Substitutions along the binding helix of a minibinder against SecB

The binder covers a stretch of β-sheet on SecB, a protein-export chaperone from Weeksellaceae, where small hydrophobic side chains lie among charged and polar ones. All structures and binding outcomes here are computational predictions, not measurements.

Target sequence: MKAKLRNIILTNTSFERDDKIDFNIETDYDTTIQIRYGVVENKHFAVEFEYLFEIFSKENNAEHQISYSSIHVAQFDLEEDIDVEDEINKEKIKRFANINAAAMIYPFIRENAASISAKAGMSPIMIPVSNFIERYEKIKKDNSDN

Starting binder, 69 residues: MNPYEREKAKQIRILKNMMRQTGDEAVREKIRKLLETAQATDPEDEDKMLMIRYAALFIMADNGLSPDG

Structure prediction before any mutation:
């Protein structure tokens, strides 16, 4: 599938930190990734990456100390119209969204998380490394083990 | 208002804001048709609502429009 990247836009972001963060307490984090996508008019392809990153205290994990979220949308123009009802094309689209587009979007998420947390008077948050090929293969394996 | 109805109302507001930003009749016709589609779409039809959102994003990118008017 050949697609030309037009734009990556930040459509929503939120950042909250506890006013009384104790930087000496051990912390843990949790992440949620949700990828949505669609082809408009057989030639416009959008990939939406929703990311949630939460840091919480190991002593009281019911309350998070830091919450970051963002939604980015990558806009692509397909070089050729694509028949979205063809099952081979559906798989190509799904794979491109979850691997190629996700990997293109992730640095924008990393930059935004680091920038907004630094503005909040703390060390910049460095979101974890993500392997989108492994993530996609795990999703495929989980679906086929039904 | 449930989350689905809130998202539909947001999308309708965005489309109306887009209409106010352009005098180009061809662009206004595209927005008007998409607005009619959005108004008629069941907010719980997630696939249709997603496609409406994406179509609006491409119209905005093509024409330099913004969601907040």

The binder meets the sheet with its third helix, running from target R36 and E48, across A46, to R6 and Q75. Substitutions are always in the binder. Each mutant is built on and compared with the working design, the best so far.

The first mutant changes L to I at position 50, against target R36, and F to I at position 58, against target R6, H44, F45, A46 and Q75. Predicted binding is much weaker, and no reliable complex emerges. Isoleucine branches near the backbone and probably cannot cover the same surface as a flat ring, although either substitution could be responsible.

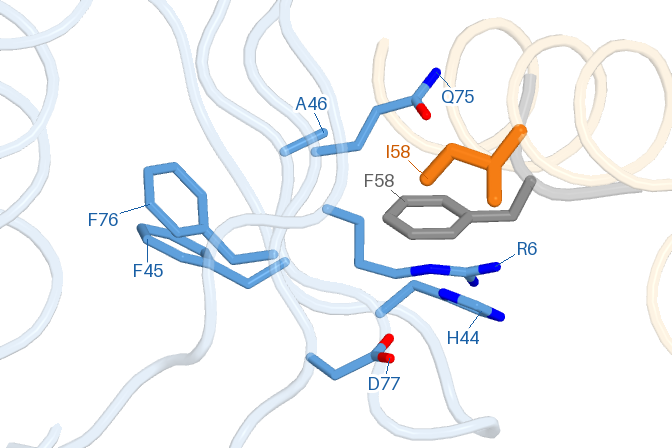
F to I at position 58 near target R6, H44 and Q75, with the old side chain gray, the new one orange and target residues blue. Dashes in these pictures mark polar contacts in a single prediction; the description keeps to bonds found in a majority of the models.

Y to K at position 54 replaces a ring lying over target Y37, G38, A46 and E48. This is predicted to diminish binding sharply, leaving the binder's placement uncertain. Lysine could in principle pair with target E48, but its charge likely suits the nonpolar surface around G38 and A46 poorly.

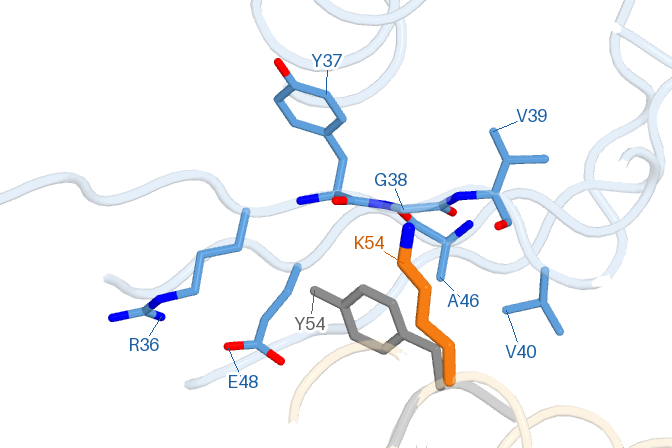
Y to K at position 54, overlaid on the earlier pose, with target G38, A46 and E48.

The next mutant combines L to F at position 50, beside target R36, with A to I at position 55, which only grazes target V40. The pair is predicted to destabilize the complex severely. No dependable pose is available to explain why, but either larger side chain may crowd the sheet.

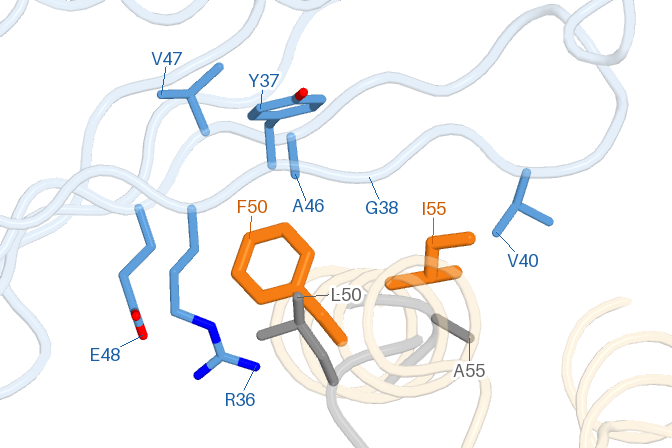
L to F at position 50 and A to I at position 55, with target R36 and V40.

M to Q at position 51 alters the contact with target V39 and V40, while F to H at position 58 alters the ring beside target H44 and F45. Predicted binding is far weaker, and the new contacts cannot be assigned. Both substitutions put polar groups where nonpolar ones packed, which plausibly makes burial more costly.

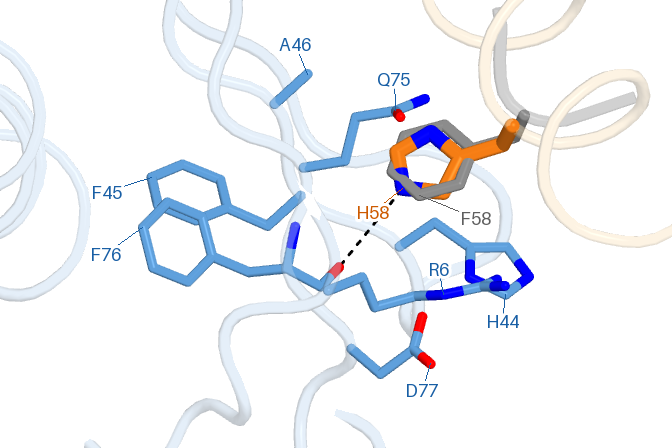
F to H at position 58, with target H44, F45 and Q75.

L to F at position 50, against target R36, is now paired with R to Q at position 53, where arginine forms a salt bridge with target E48. Together they are predicted to diminish binding greatly, with no settled pose. Neutral glutamine cannot keep the salt bridge, though the phenylalanine may contribute too.

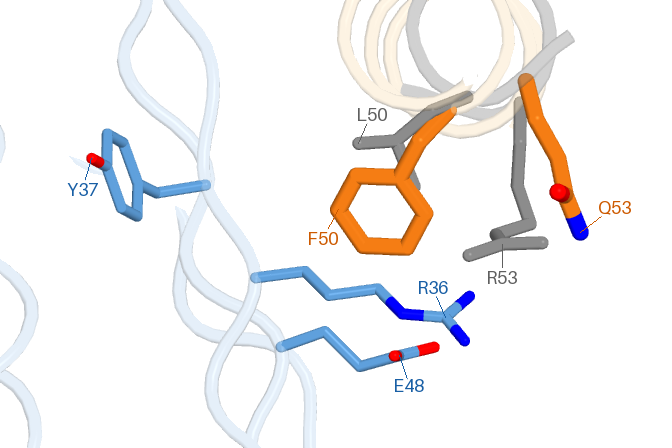
L to F at position 50 and R to Q at position 53, with target R36 and E48.

Another mutant carries L to D at position 50, next to target R36, and L to H at position 57, which touches target V73 and makes a backbone hydrogen bond with Q75. Predicted binding is essentially unchanged, so the starting sequence remains the working design. Binder D50 forms a salt bridge with target R36 but sits near the like-charged E48, and binder H57 rests on target I9 while keeping the backbone bond. Binder Y54 gains a hydrogen bond to target E48, and binder R53 approaches the positive target R36. These attractions and repulsions may roughly cancel.

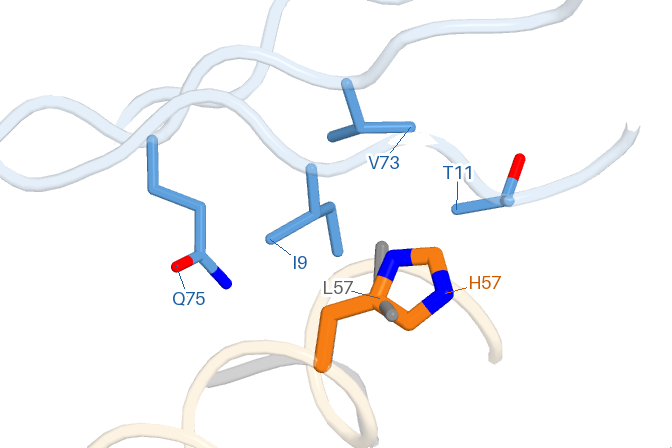
L to H at position 57, with target I9, V73 and Q75.

F to Q at position 58, alone, removes the ring seated among target R6, H44, F45, A46 and Q75. It is predicted to destabilize the complex greatly, and the binder finds no clear placement. This suggests that the site depends on hydrophobic packing that a flexible amide cannot supply.

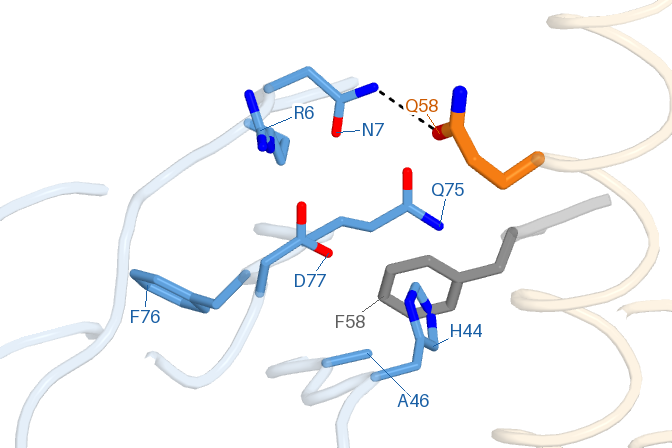
F to Q at position 58, with target R6, H44 and Q75.

A to T at position 61 enlarges a residue that just reaches target R6 and Q75. The substitution is predicted to boost binding and enters the working design. Binder T61 presses against target Q75 and hydrogen-bonds to it, while binder L57 gains contact with target I9. Threonine's hydroxyl and methyl groups apparently engage a polar edge that alanine leaves largely unused.

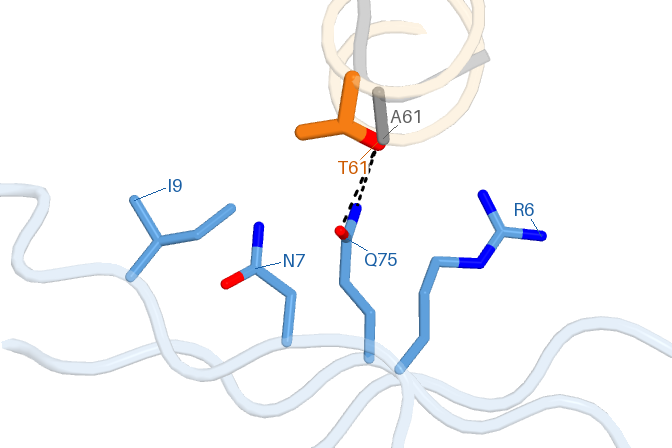
A to T at position 61, with target R6, I9 and Q75.

With binder T61 present, L to F at position 50 and A to I at position 55 recur, altering the contact with target R36 and the glancing one with V40. Again predicted binding is much weaker and the pose unresolved. The threonine evidently cannot offset whatever the added bulk may cost.

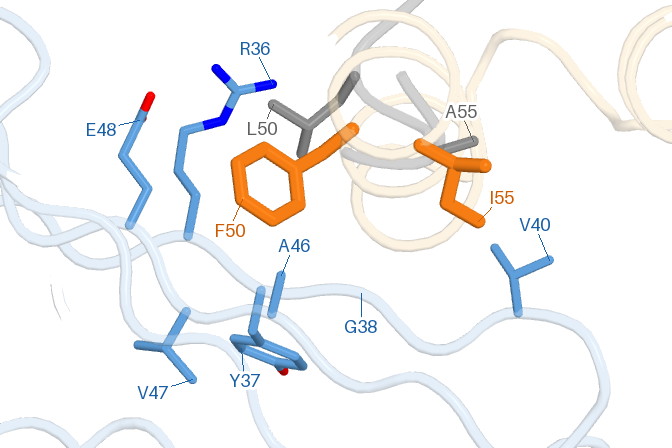
L to F at position 50 and A to I at position 55, with target R36, Y37 and V40.

L to G at position 50 removes the side chain touching target R36, and F to L at position 58 replaces the ring against target R6, H44, F45 and Q75. The combination is predicted to diminish binding steeply, and no trustworthy interface remains. Both substitutions reduce packing surface, and glycine may also loosen the helix.

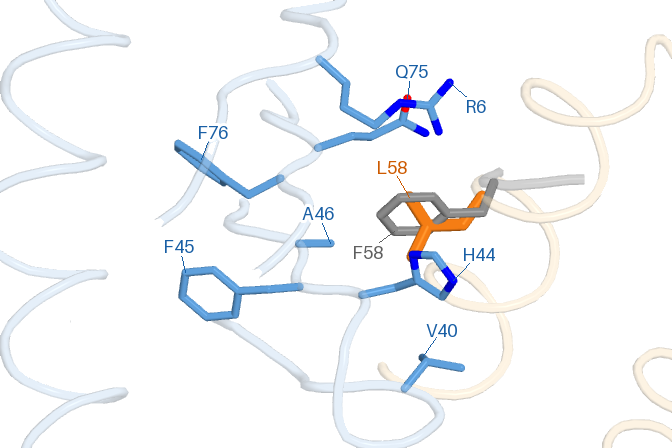
F to L at position 58, with target R6, V40 and H44.

F to L at position 58 is then made alone, replacing the same ring. Predicted binding is weaker, though the loss is smaller than with the pair, implying that the glycine carries its own cost. Binder L58 still meets target R6 and H44 but misses F45 and Q75, while binder T61 picks up target I9. Hydrophobicity seems insufficient without the ring's breadth.

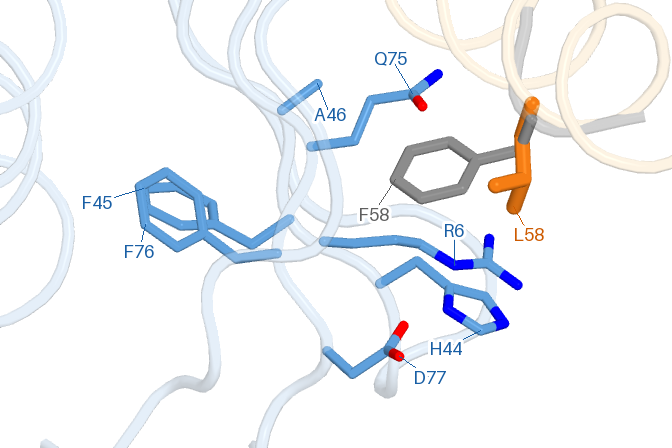
F to L at position 58, with target R6, H44, F45 and Q75.

Y to D at position 54 and F to N at position 58 replace the rings lying by target G38 and E48 and by target H44 and Q75, respectively. They are predicted to destabilize the complex severely, leaving its geometry undefined. Short polar groups probably forfeit packing at both sites, and aspartate may repel target E48.

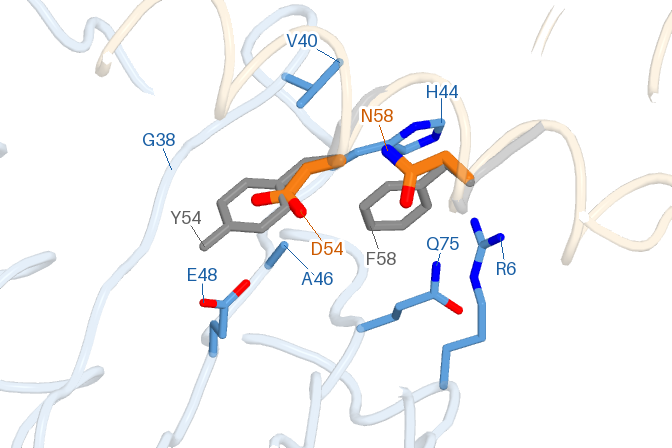
Y to D at position 54 and F to N at position 58, overlaid on the earlier pose, with target H44, A46 and E48.

Y to L at position 54, over target Y37, G38, A46 and E48, comes with L to G at position 57, against target I9 and V73. Predicted binding is much stronger, and both substitutions join the working design. Binder L54 sits on target A46, and binder G57 makes a backbone hydrogen bond with target Q75. Binder T61 adds a hydrogen bond to target R6, although binder R53 nears the like-charged target R36. Smaller residues may let the helix settle closer to the sheet, but neither substitution can be credited separately.

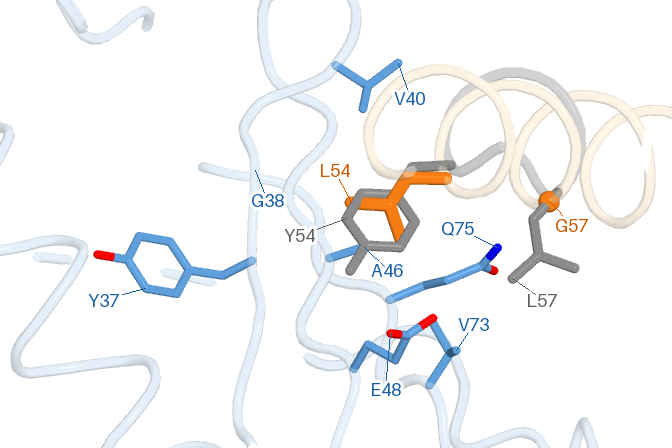
Y to L at position 54 and L to G at position 57, with target A46, V73 and Q75.

L to A at position 54 trims the side chain resting on target A46. This is predicted to diminish binding greatly. The alanine only brushes target V40 and A46, and a new contact between binder L50 and target Y37 does not compensate. The position appears to need enough nonpolar bulk to reach the sheet.

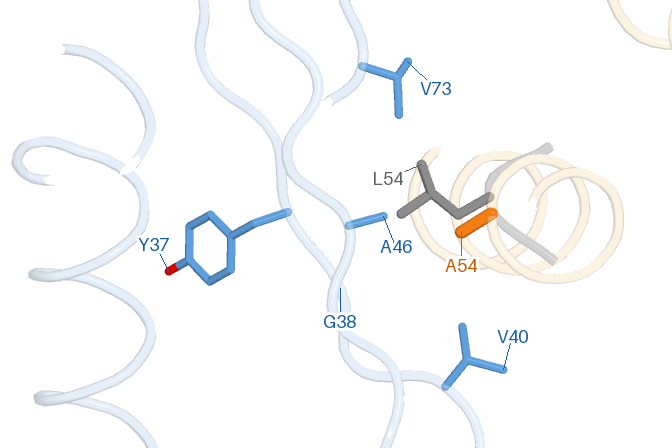
L to A at position 54, with target V40 and A46.

R to H at position 53 replaces an arginine that pairs with target E48 while lying near target R36. The result is far weaker predicted binding. Histidine hydrogen-bonds to target E48, but being shorter and mostly neutral, it is probably a poor replacement for the salt bridge.

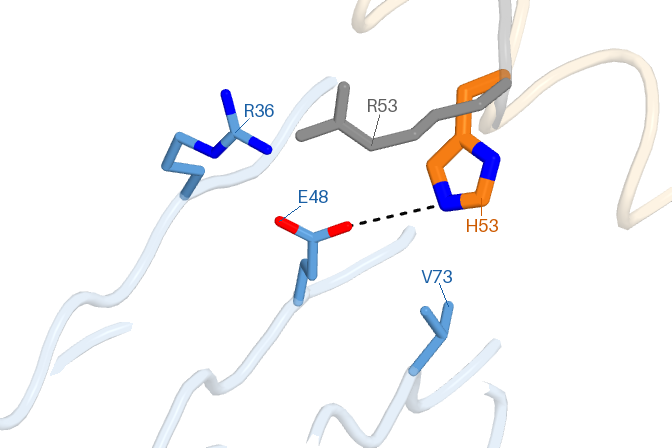
R to H at position 53, with target R36 and E48.

F to M at position 58 changes a ring that now touches target R6, V40, H44, F45, A46 and Q75, and D to Q at position 62 changes the salt-bridge partner of target R6. This mutant is predicted to destabilize the complex substantially. Binder M58 retains only target H44 and Q75, and binder Q62 hydrogen-bonds to target H44. Binder L54 gains target Y37, while binder T61 loses its bond to target R6. Releasing that arginine may explain the large loss, though each substitution's share is unknown.

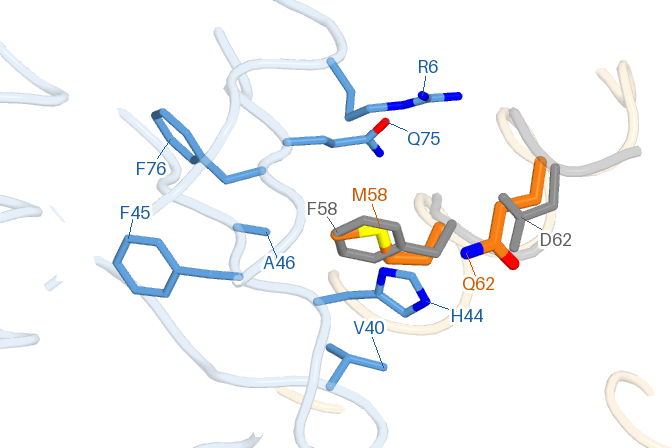
F to M at position 58 and D to Q at position 62, with target R6, H44 and Q75.

R to Q at position 53, by itself, removes the charge between target E48 and R36. Predicted binding is much weaker. Glutamine scarcely reaches target E48 and V73, suggesting that arginine's salt bridge outweighs any repulsion from target R36.

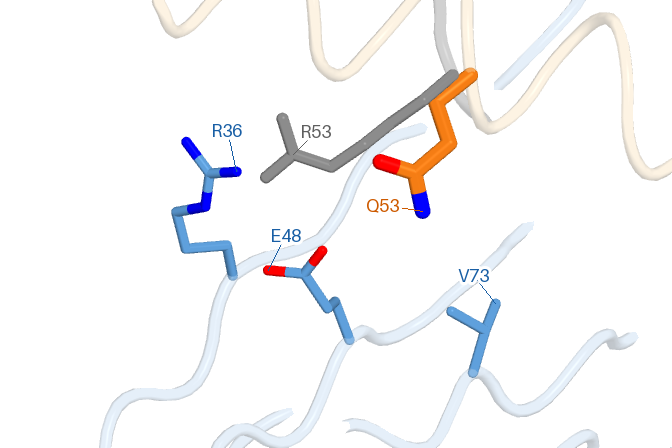
R to Q at position 53, with target R36, E48 and V73.

L to Q at position 50 and R to M at position 53 alter the packing against target R36 and the ion pair with target E48. They are predicted to diminish binding markedly, and the binder cannot be placed with confidence. Methionine has length but no charge, so this large loss fits the other results at position 53, although the glutamine may add to it.

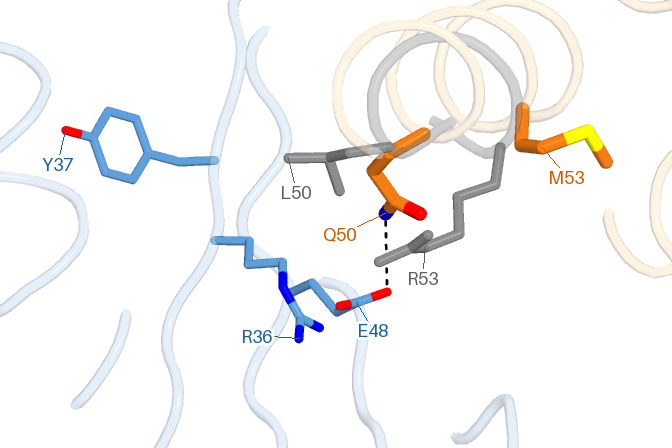
L to Q at position 50 and R to M at position 53, with target R36, Y37 and E48.

The best design overall carries Y to L at position 54, L to G at position 57 and A to T at position 61. Its interface is confidently modelled, and its predicted binding is much stronger than that of the starting binder.

Final sequence: MNPYEREKAKQIRILKNMMRQTGDEAVREKIRKLLETAQATDPEDEDKMLMIRLAAGFIMTDNGLSPDG

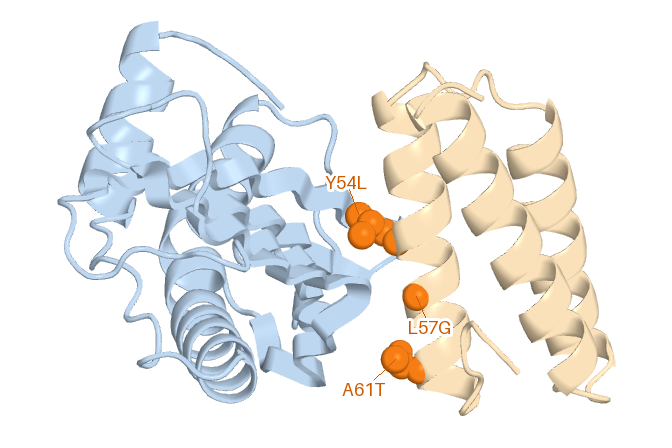
The final complex, with the target pale blue, the binder pale orange and side chains that differ from the start as orange spheres.

Against this SecB surface, the predictions favor a helix with a close-fitting hydrophobic center flanked by salt bridges. In the center, they favor phenylalanine at binder position 58, spanning the patch around target H44 and A46, and leucine at 54 together with glycine at 57. On the flanks, binder R53 pairs with target E48, binder D62 pairs with target R6 (a contact never tested alone), and the small polar binder T61 hydrogen-bonds to target R6 and Q75. Binder L50 and M51 add packing against target R36 and V40, though position 50 tolerates aspartate in one pairing. The predictions disfavor losing the positive charge at 53, placing a charge or alanine at 54, replacing the ring at 58 with polar or aliphatic side chains, and enlarging 50 and 55 together.